The target was a GrdX family protein from Aminobacterium sp. MB27-C1.

Target sequence: MGRKLLVTNNKTLCKRVKNVECVEGSSFDVLVVARDYIHQGWVLLSHPLYGNLRPYQHPFRSLLLEAPSENSVRQVDTYSLELIENALSIYRSCGERILKVSSLSEEMIDDFSFLDKELIKESLNKYSMFFSAGDEQR

Starting nanobody, numbered sequentially along the chain: QVQLVESGGGLVQAEGSLRLSCLVSGDISDSYVMGWYRQAPGKQREFVARINFFGFTFYADSVRGRFTISKDNSKKTLYLQMGSLQPEDTAVYYCRLNSYGSYWGQGTQVTVSS

Folding the sequences together gives this model.
Amino acid sequence: MGRKLLVTNNKTLCKRVKNVECVEGSSFDVLVVARDYIHQGWVLLSHPLYGNLRPYQHPFRSLLLEAPSENSVRQVDTYSLELIENALSIYRSCGERILKVSSLSEEMIDDFSFLDKELIKESLNKYSMFFSAGDEQR
Amino acid sequence: QVQLVESGGGLVQAEGSLRLSCLVSGDISDSYVMGWYRQAPGKQREFVARINFFGFTFYADSVRGRFTISKDNSKKTLYLQMGSLQPEDTAVYYCRLNSYGSYWGQGTQVTVSS
Repeated sequence: MGRKLLVTNNKTLCKRVKNVECVEGSSFDVLVVARDYIHQGWVLLSHPLYGNLRPYQHPFRSLLLEAPSENSVRQVDTYSLELIENALSIYRSCGERILKVSSLSEEMIDDFSFLDKELIKESLNKYSMFFSAGDEQR
Repeated sequence: QVQLVESGGGLVQAEGSLRLSCLVSGDISDSYVMGWYRQAPGKQREFVARINFFGFTFYADSVRGRFTISKDNSKKTLYLQMGSLQPEDTAVYYCRLNSYGSYWGQGTQVTVSS
């Protein structure tokens, strides 16, 4: 049973997930935060490019990570590093075309937030990361 | 309702030290990230340090090795121990708590004179 963390810029998930780091910013900023964790020995439990969505098609990224064991923070997981660096490279190539929440209507934000939640819902359920219904604040 | 109150700022000479504190009041979940940010006049607010609920710490390159973030859960207090202070560290320092909402303190001024 490893310690799990969700890193996301999706505020809907921020309110519903127990172990979450809420990133204020773009999907690119989420990837940078995840890379910071990987360099401290955390391992990706989900593919950073899930859903096969391009940076201009979806404003949110939600990445699930597992902490290193307490007696073995020894080295960076090379597979996780390869995955996150590939994702960052793709996002850098899109530059200013990265879809930003600030450019979207409230209806579009709601729709994208729901889609993102649905894409990762089974992974979050697997690790019991959702709050119970009724514990949600808002 | 969550409130954050910073203290410990002030005027200090270069190479000096300060310890900032941030007292958290109110009901919060056990799953939160706390951190320090700073903003100098005319500049964007920048990240300084953060600590997650598992105790992992992260630092901006400009402060790594000089600043230490820590927390005392029993006192609901976040700390920033600042050493080897330089004039470029002059800023308003803000405490942040990030849970299922984002909460900020009012800030405390740190001024480092040469």

Every structure and every verdict on binding here came from computation, and none from experiment.

The first variant made two changes to the nanobody, F54G and S102K, and the predicted effect was strongly negative. In the starting design, which served as the reference, F54 in CDR2 lay against the target's R3 and W42, while S102 in CDR3 only grazed the target's E24. Glycine left no side chain to cover the tryptophan, a plausible cost. However, the variant could not be placed reliably on the target, and the share of each change was unknown.

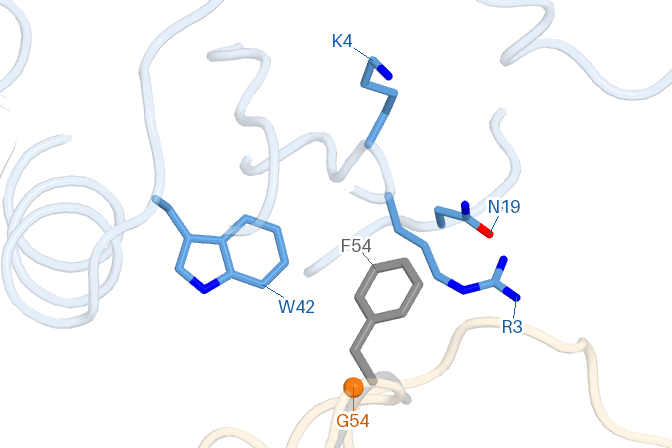
F54G near the target's R3, K4, N19 and W42, with the old side chain in gray, the new one in orange and target residues in blue. These views use one predicted model apiece and draw its polar contacts as dashes; the description keeps to bonds found in a majority of the models.

F54Q with N98W was computed to be highly unfavorable. Glutamine put a polar amide where the ring had met the target's R3 and W42. In CDR3, N98 had rested against the target's C22 and hydrogen bonded to its backbone, a close fit that bulky tryptophan might not reproduce. No dependable binding mode emerged to test either idea.

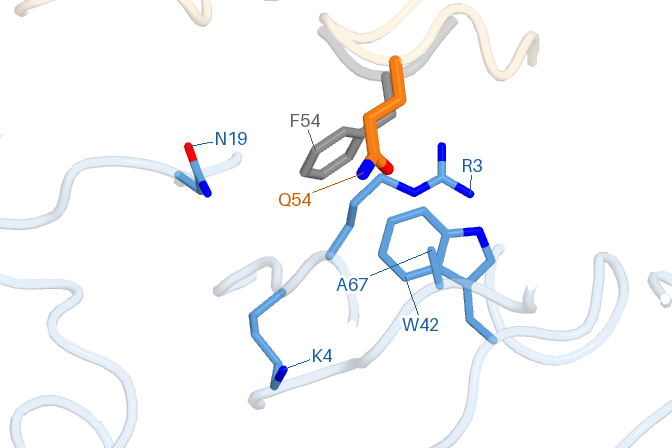
F54Q beside the target's R3, N19 and W42, with the variant laid onto the reference pose.

Combining R50L and F54L was predicted to be severely deleterious. R50 in CDR2 had formed a salt bridge with the target's E21, which leucine could not make. Position 54 stayed hydrophobic but lost its flat aromatic face. Either loss could have mattered, and the binder's position was too uncertain to say more.

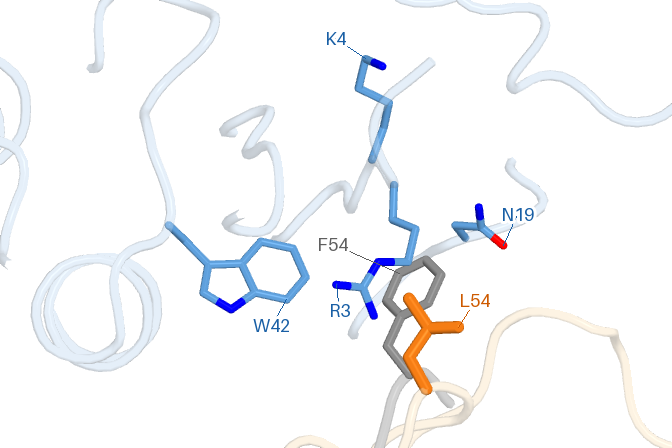
F54L near the target's R3, N19 and W42, with the variant overlaid on the reference pose.

The variant carrying S31D and F54A was expected to be a weaker binder. S31 in CDR1 had hydrogen bonded to the target's N19 and the backbone of K18. Aspartate cannot ordinarily donate a hydrogen bond as serine does, and alanine would cover little of the target's W42. Again no reliable complex was found, and the starting design remained the reference.

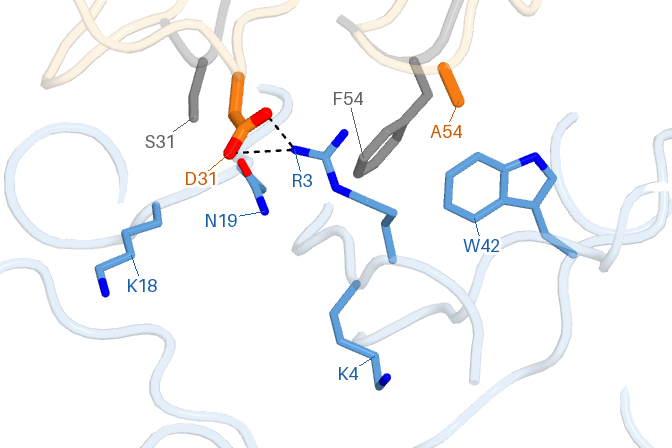
S31D and F54A with the target's R3, K18, N19 and W42.

For S29P together with G101D, the predicted effect was strongly positive. Neither position, in CDR1 and CDR3 respectively, touched the target consistently before or after, and the binder's S31 even lost its hydrogen bond to the target's N19, so the contacts did not explain the gain. Adding a proline and removing a glycine both restrict a backbone, which may have steadied the loops. Both changes were kept, and this variant became the reference.

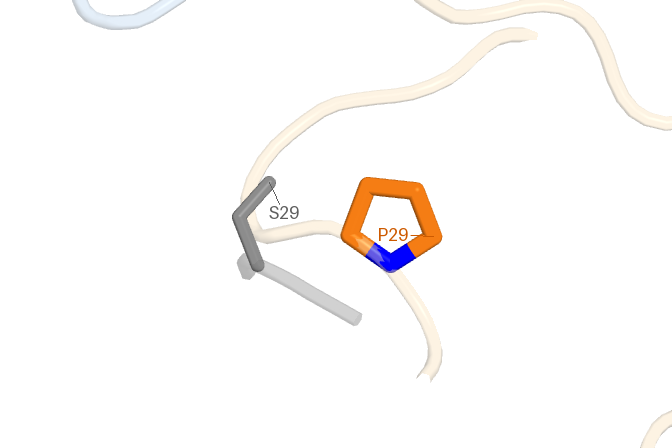
S29P, with no target residue close enough to be drawn.

S31A paired with N52F was computed to be unfavorable. In the reference, S31 hydrogen bonded to the backbone of the target's V20, and N52 in CDR2 to the target's Y37. Neither new side chain could make such a bond, and the binder moved to another site. There F52 lay against the target's D111, F112 and L115, while A31 merely brushed its L99 and M108.

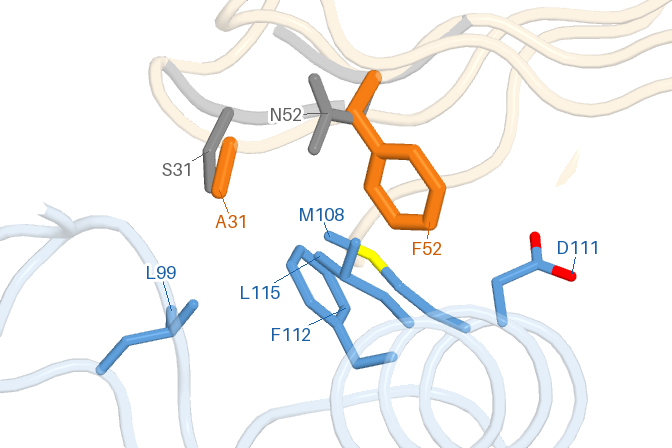
N52F and S31A near the target's L99, M108, D111, F112 and L115, with the old binder laid onto the new pose.

N52F with N98K was predicted to be neutral. The hydrogen bonds from N52 to the target's Y37 and from N98 to its C22 backbone were gone, and the binder again relocated. F52 met the target's D111, F112 and L115, and K98 formed a salt bridge with D111. That charge pair may have helped offset the losses, but the tie described a different binding mode and did not show that the original site tolerated these changes. The reference was retained.

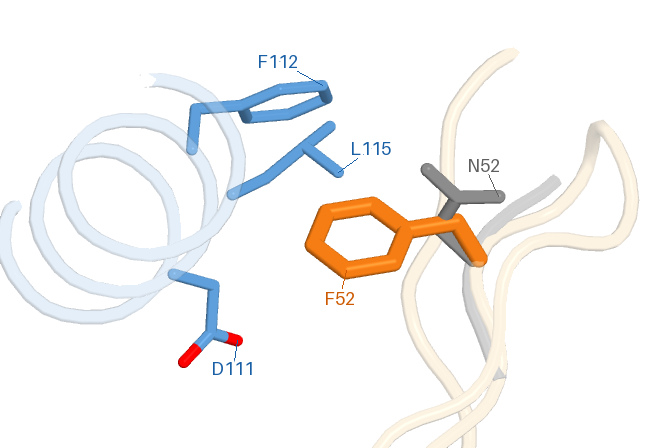
N52F against the target's D111, F112 and L115, with the old binder overlaid on the new pose.

S31I alone was expected to give a much weaker binder. The serine's hydrogen bond to the backbone of the target's V20 was out of reach for a branched hydrocarbon, and the variant found no trustworthy placement. Together with the aspartate and alanine variants, this suggested that the position suited a small hydrogen bond donor able to approach the target's main chain.

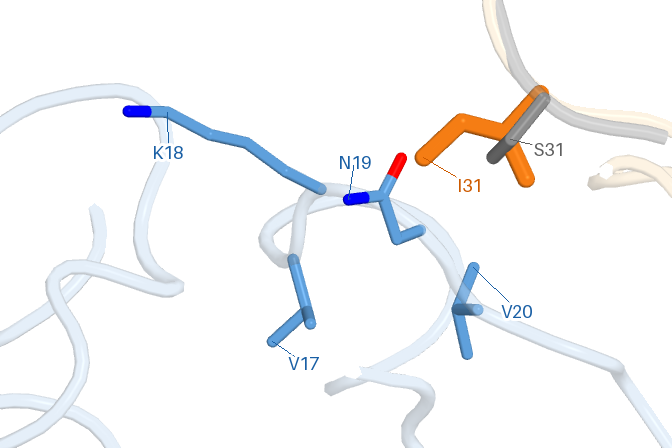
S31I beside the target's K18, N19 and V20, with the variant laid onto the reference pose.

The change F53R had no appreciable predicted effect. In the reference, this CDR2 phenylalanine made only glancing contact with the target's N19, and arginine hydrogen bonded to that same residue. Trading a light touch for a polar bond apparently came out even, and F53 stayed.

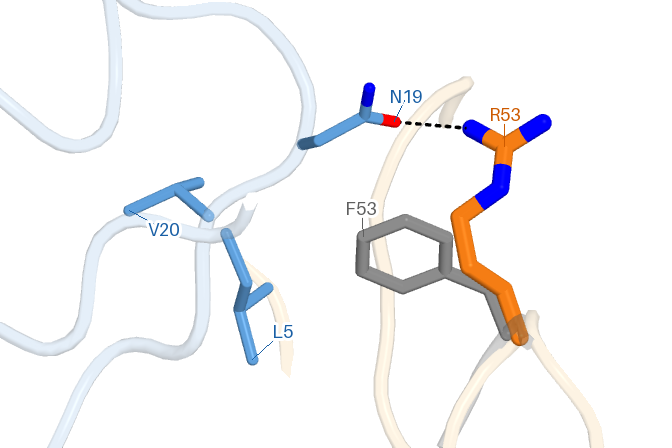
F53R with the target's L5, N19 and V20.

Two CDR3 changes, S99T and S102T, were together predicted to be beneficial. Their own contacts held steady: position 99 still skimmed the target's C22, and position 102 still hydrogen bonded to its E24. Elsewhere, the binder's R50 gained a salt bridge with the target's D36, while N98 lost its bond to the C22 backbone. Threonine keeps the hydroxyl and adds a methyl branch, which may have subtly adjusted how the binder sat. Both changes passed into the new reference.

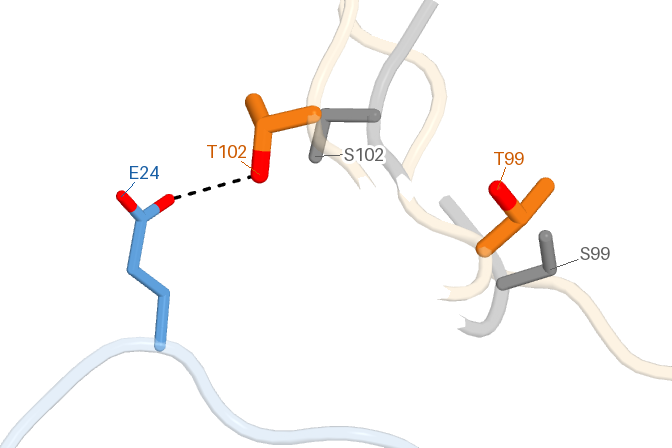
S102T and S99T with the target's E24.

N98Y was computed to be very unfavorable. Asparagine by then only brushed the target's C22, and tyrosine did no more. The binder's S31 regained a hydrogen bond to the target's N19, but R50 lost its salt bridge with D36. The large ring may have nudged the binder without earning useful contact of its own.

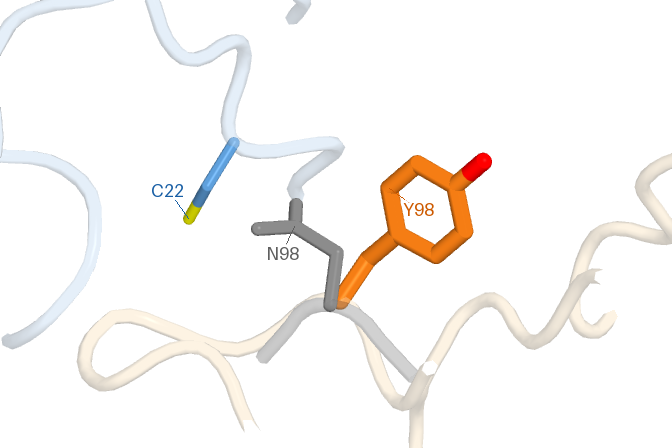
N98Y next to the target's C22.

With R50Y and N52Y, the predicted effect was sharply negative. R50 had formed salt bridges with the target's E21 and D36, and N52 had hydrogen bonded to its Y37. The binder left that site, placing Y50 against the target's R138 and Y52 against D111 and L115, with a hydrogen bond to the D111 backbone. As with phenylalanine, a ring at position 52 accompanied a move to this other surface, though the lost charge could also have contributed.

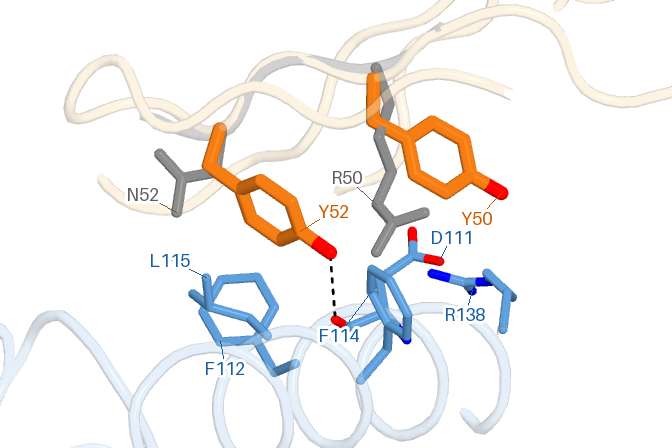
N52Y and R50Y near the target's D111, L115 and R138, with the old binder laid onto the new pose.

The variant with R50K and Y100N was expected to be a far weaker binder. Lysine kept the positive charge, but lacks the broad guanidinium group with which arginine had engaged the target's E21 and D36. In CDR3, Y100 had leaned on the target's helical C14 and K15, and asparagine offered much less surface. No reliable complex was obtained, and the two changes could not be judged separately.

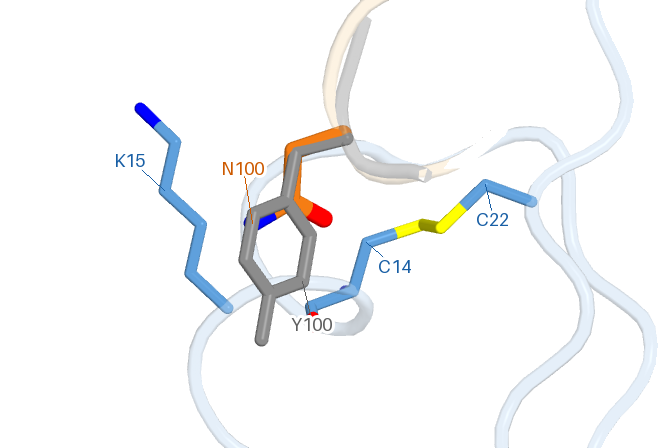
Y100N near the target's C14, K15 and C22, with the variant overlaid on the reference pose.

V33N and T99L together were predicted to be strongly deleterious. V33 in CDR1 had sat against the target's E21, and T99 had lightly touched its C22. The variant bound elsewhere, with N33 hydrogen bonding to the target's E107 and D111 and touching M108. L99 met the target's L104 and M108, and its backbone hydrogen bonded to S105. These new contacts evidently did not compensate for leaving the original site, and the reference stood.

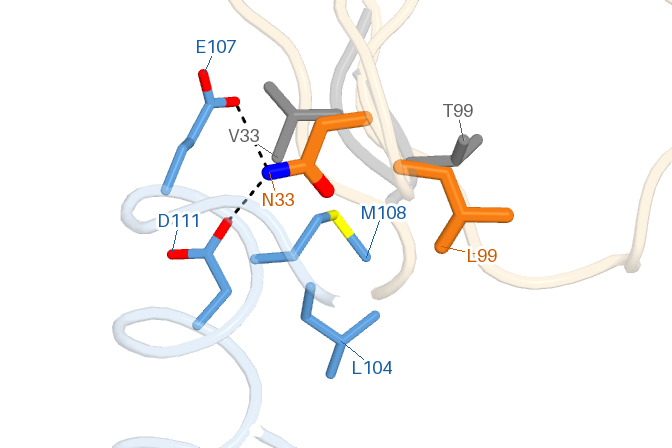
T99L and V33N with the target's L104, E107, M108 and D111, the old binder laid onto the new pose.

F56V was computed to be favorable. This CDR2 phenylalanine had reached across the target's W42, P68 and R74. Valine kept the contact with W42, gave up the others and settled against the target's Y37. A compact hydrophobic side chain seemed to fit these aromatic residues better than the long ring had. The change was adopted into the reference.

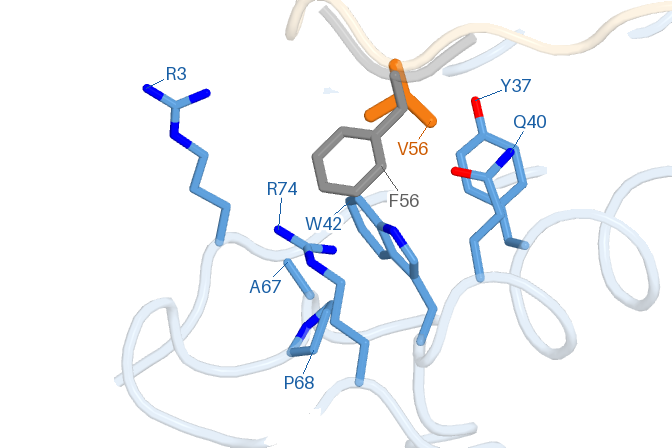
F56V among the target's Y37, W42, P68 and R74.

M34L with T102S was predicted to be neutral. Position 34 in CDR1 made no consistent target contact with either side chain. At 102, threonine's hydrogen bond to the target's E24 faded to a slight touch with serine. That this cost little suggested the bond was not essential, although leucine could have masked a loss. Neither change was kept.

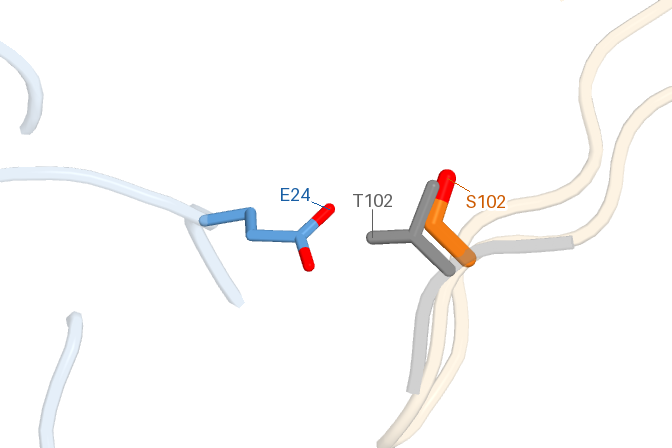
T102S beside the target's E24.

The best design overall carried S29P, F56V, S99T, G101D and S102T. Its interface was modelled with confidence, and it was expected to be a much stronger binder than the starting nanobody.

Final sequence: QVQLVESGGGLVQAEGSLRLSCLVSGDIPDSYVMGWYRQAPGKQREFVARINFFGVTFYADSVRGRFTISKDNSKKTLYLQMGSLQPEDTAVYYCRLNTYDTYWGQGTQVTVSS

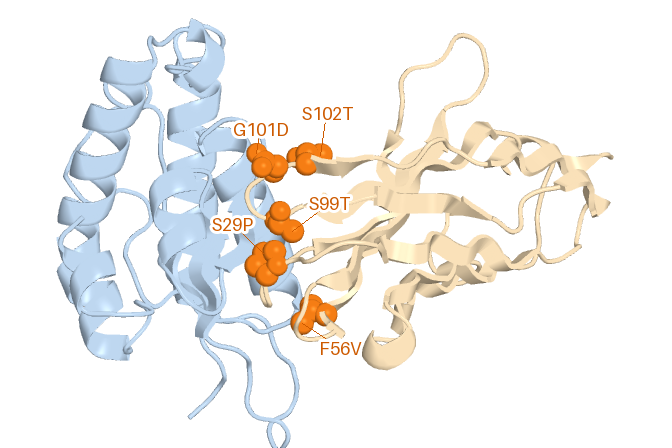
The whole final complex, with the target in pale blue, the binder in pale orange and the side chains that differ from the start as orange spheres.

The predictions favored a binder that covered the target's hydrophobic patches with CDR2. In the final model, the binder's F54 lay against the target's R3, L5, N19 and W42, compact V56 against Y37 and W42, and F58 against D36, Y37 and Q40. Every variant that replaced F54 fared worse, although each also carried another change. Neighboring position 53 accepted arginine as well as phenylalanine.

Around that core, the models favored matched charges: the binder's R50 with the target's D36, R96 with E24, and D101 with K11, a pairing not seen when the aspartate first arrived. Small polar side chains supplied hydrogen bonds, from the binder's S31 to the target's N19 and V20 backbone, N52 to Y37, and T102 to E24. The binder's Y100 covered the target's C14 and K15, and V33 rested on E21.

The clearest things to avoid, by these predictions, were a bulky hydrophobic residue at binder position 31 and a large ring at 98. Paired changes also cautioned against replacing R50, F54 or Y100, and against an aromatic residue at 52, which always came with a move toward the target's D111 and L115 and never with a predicted gain.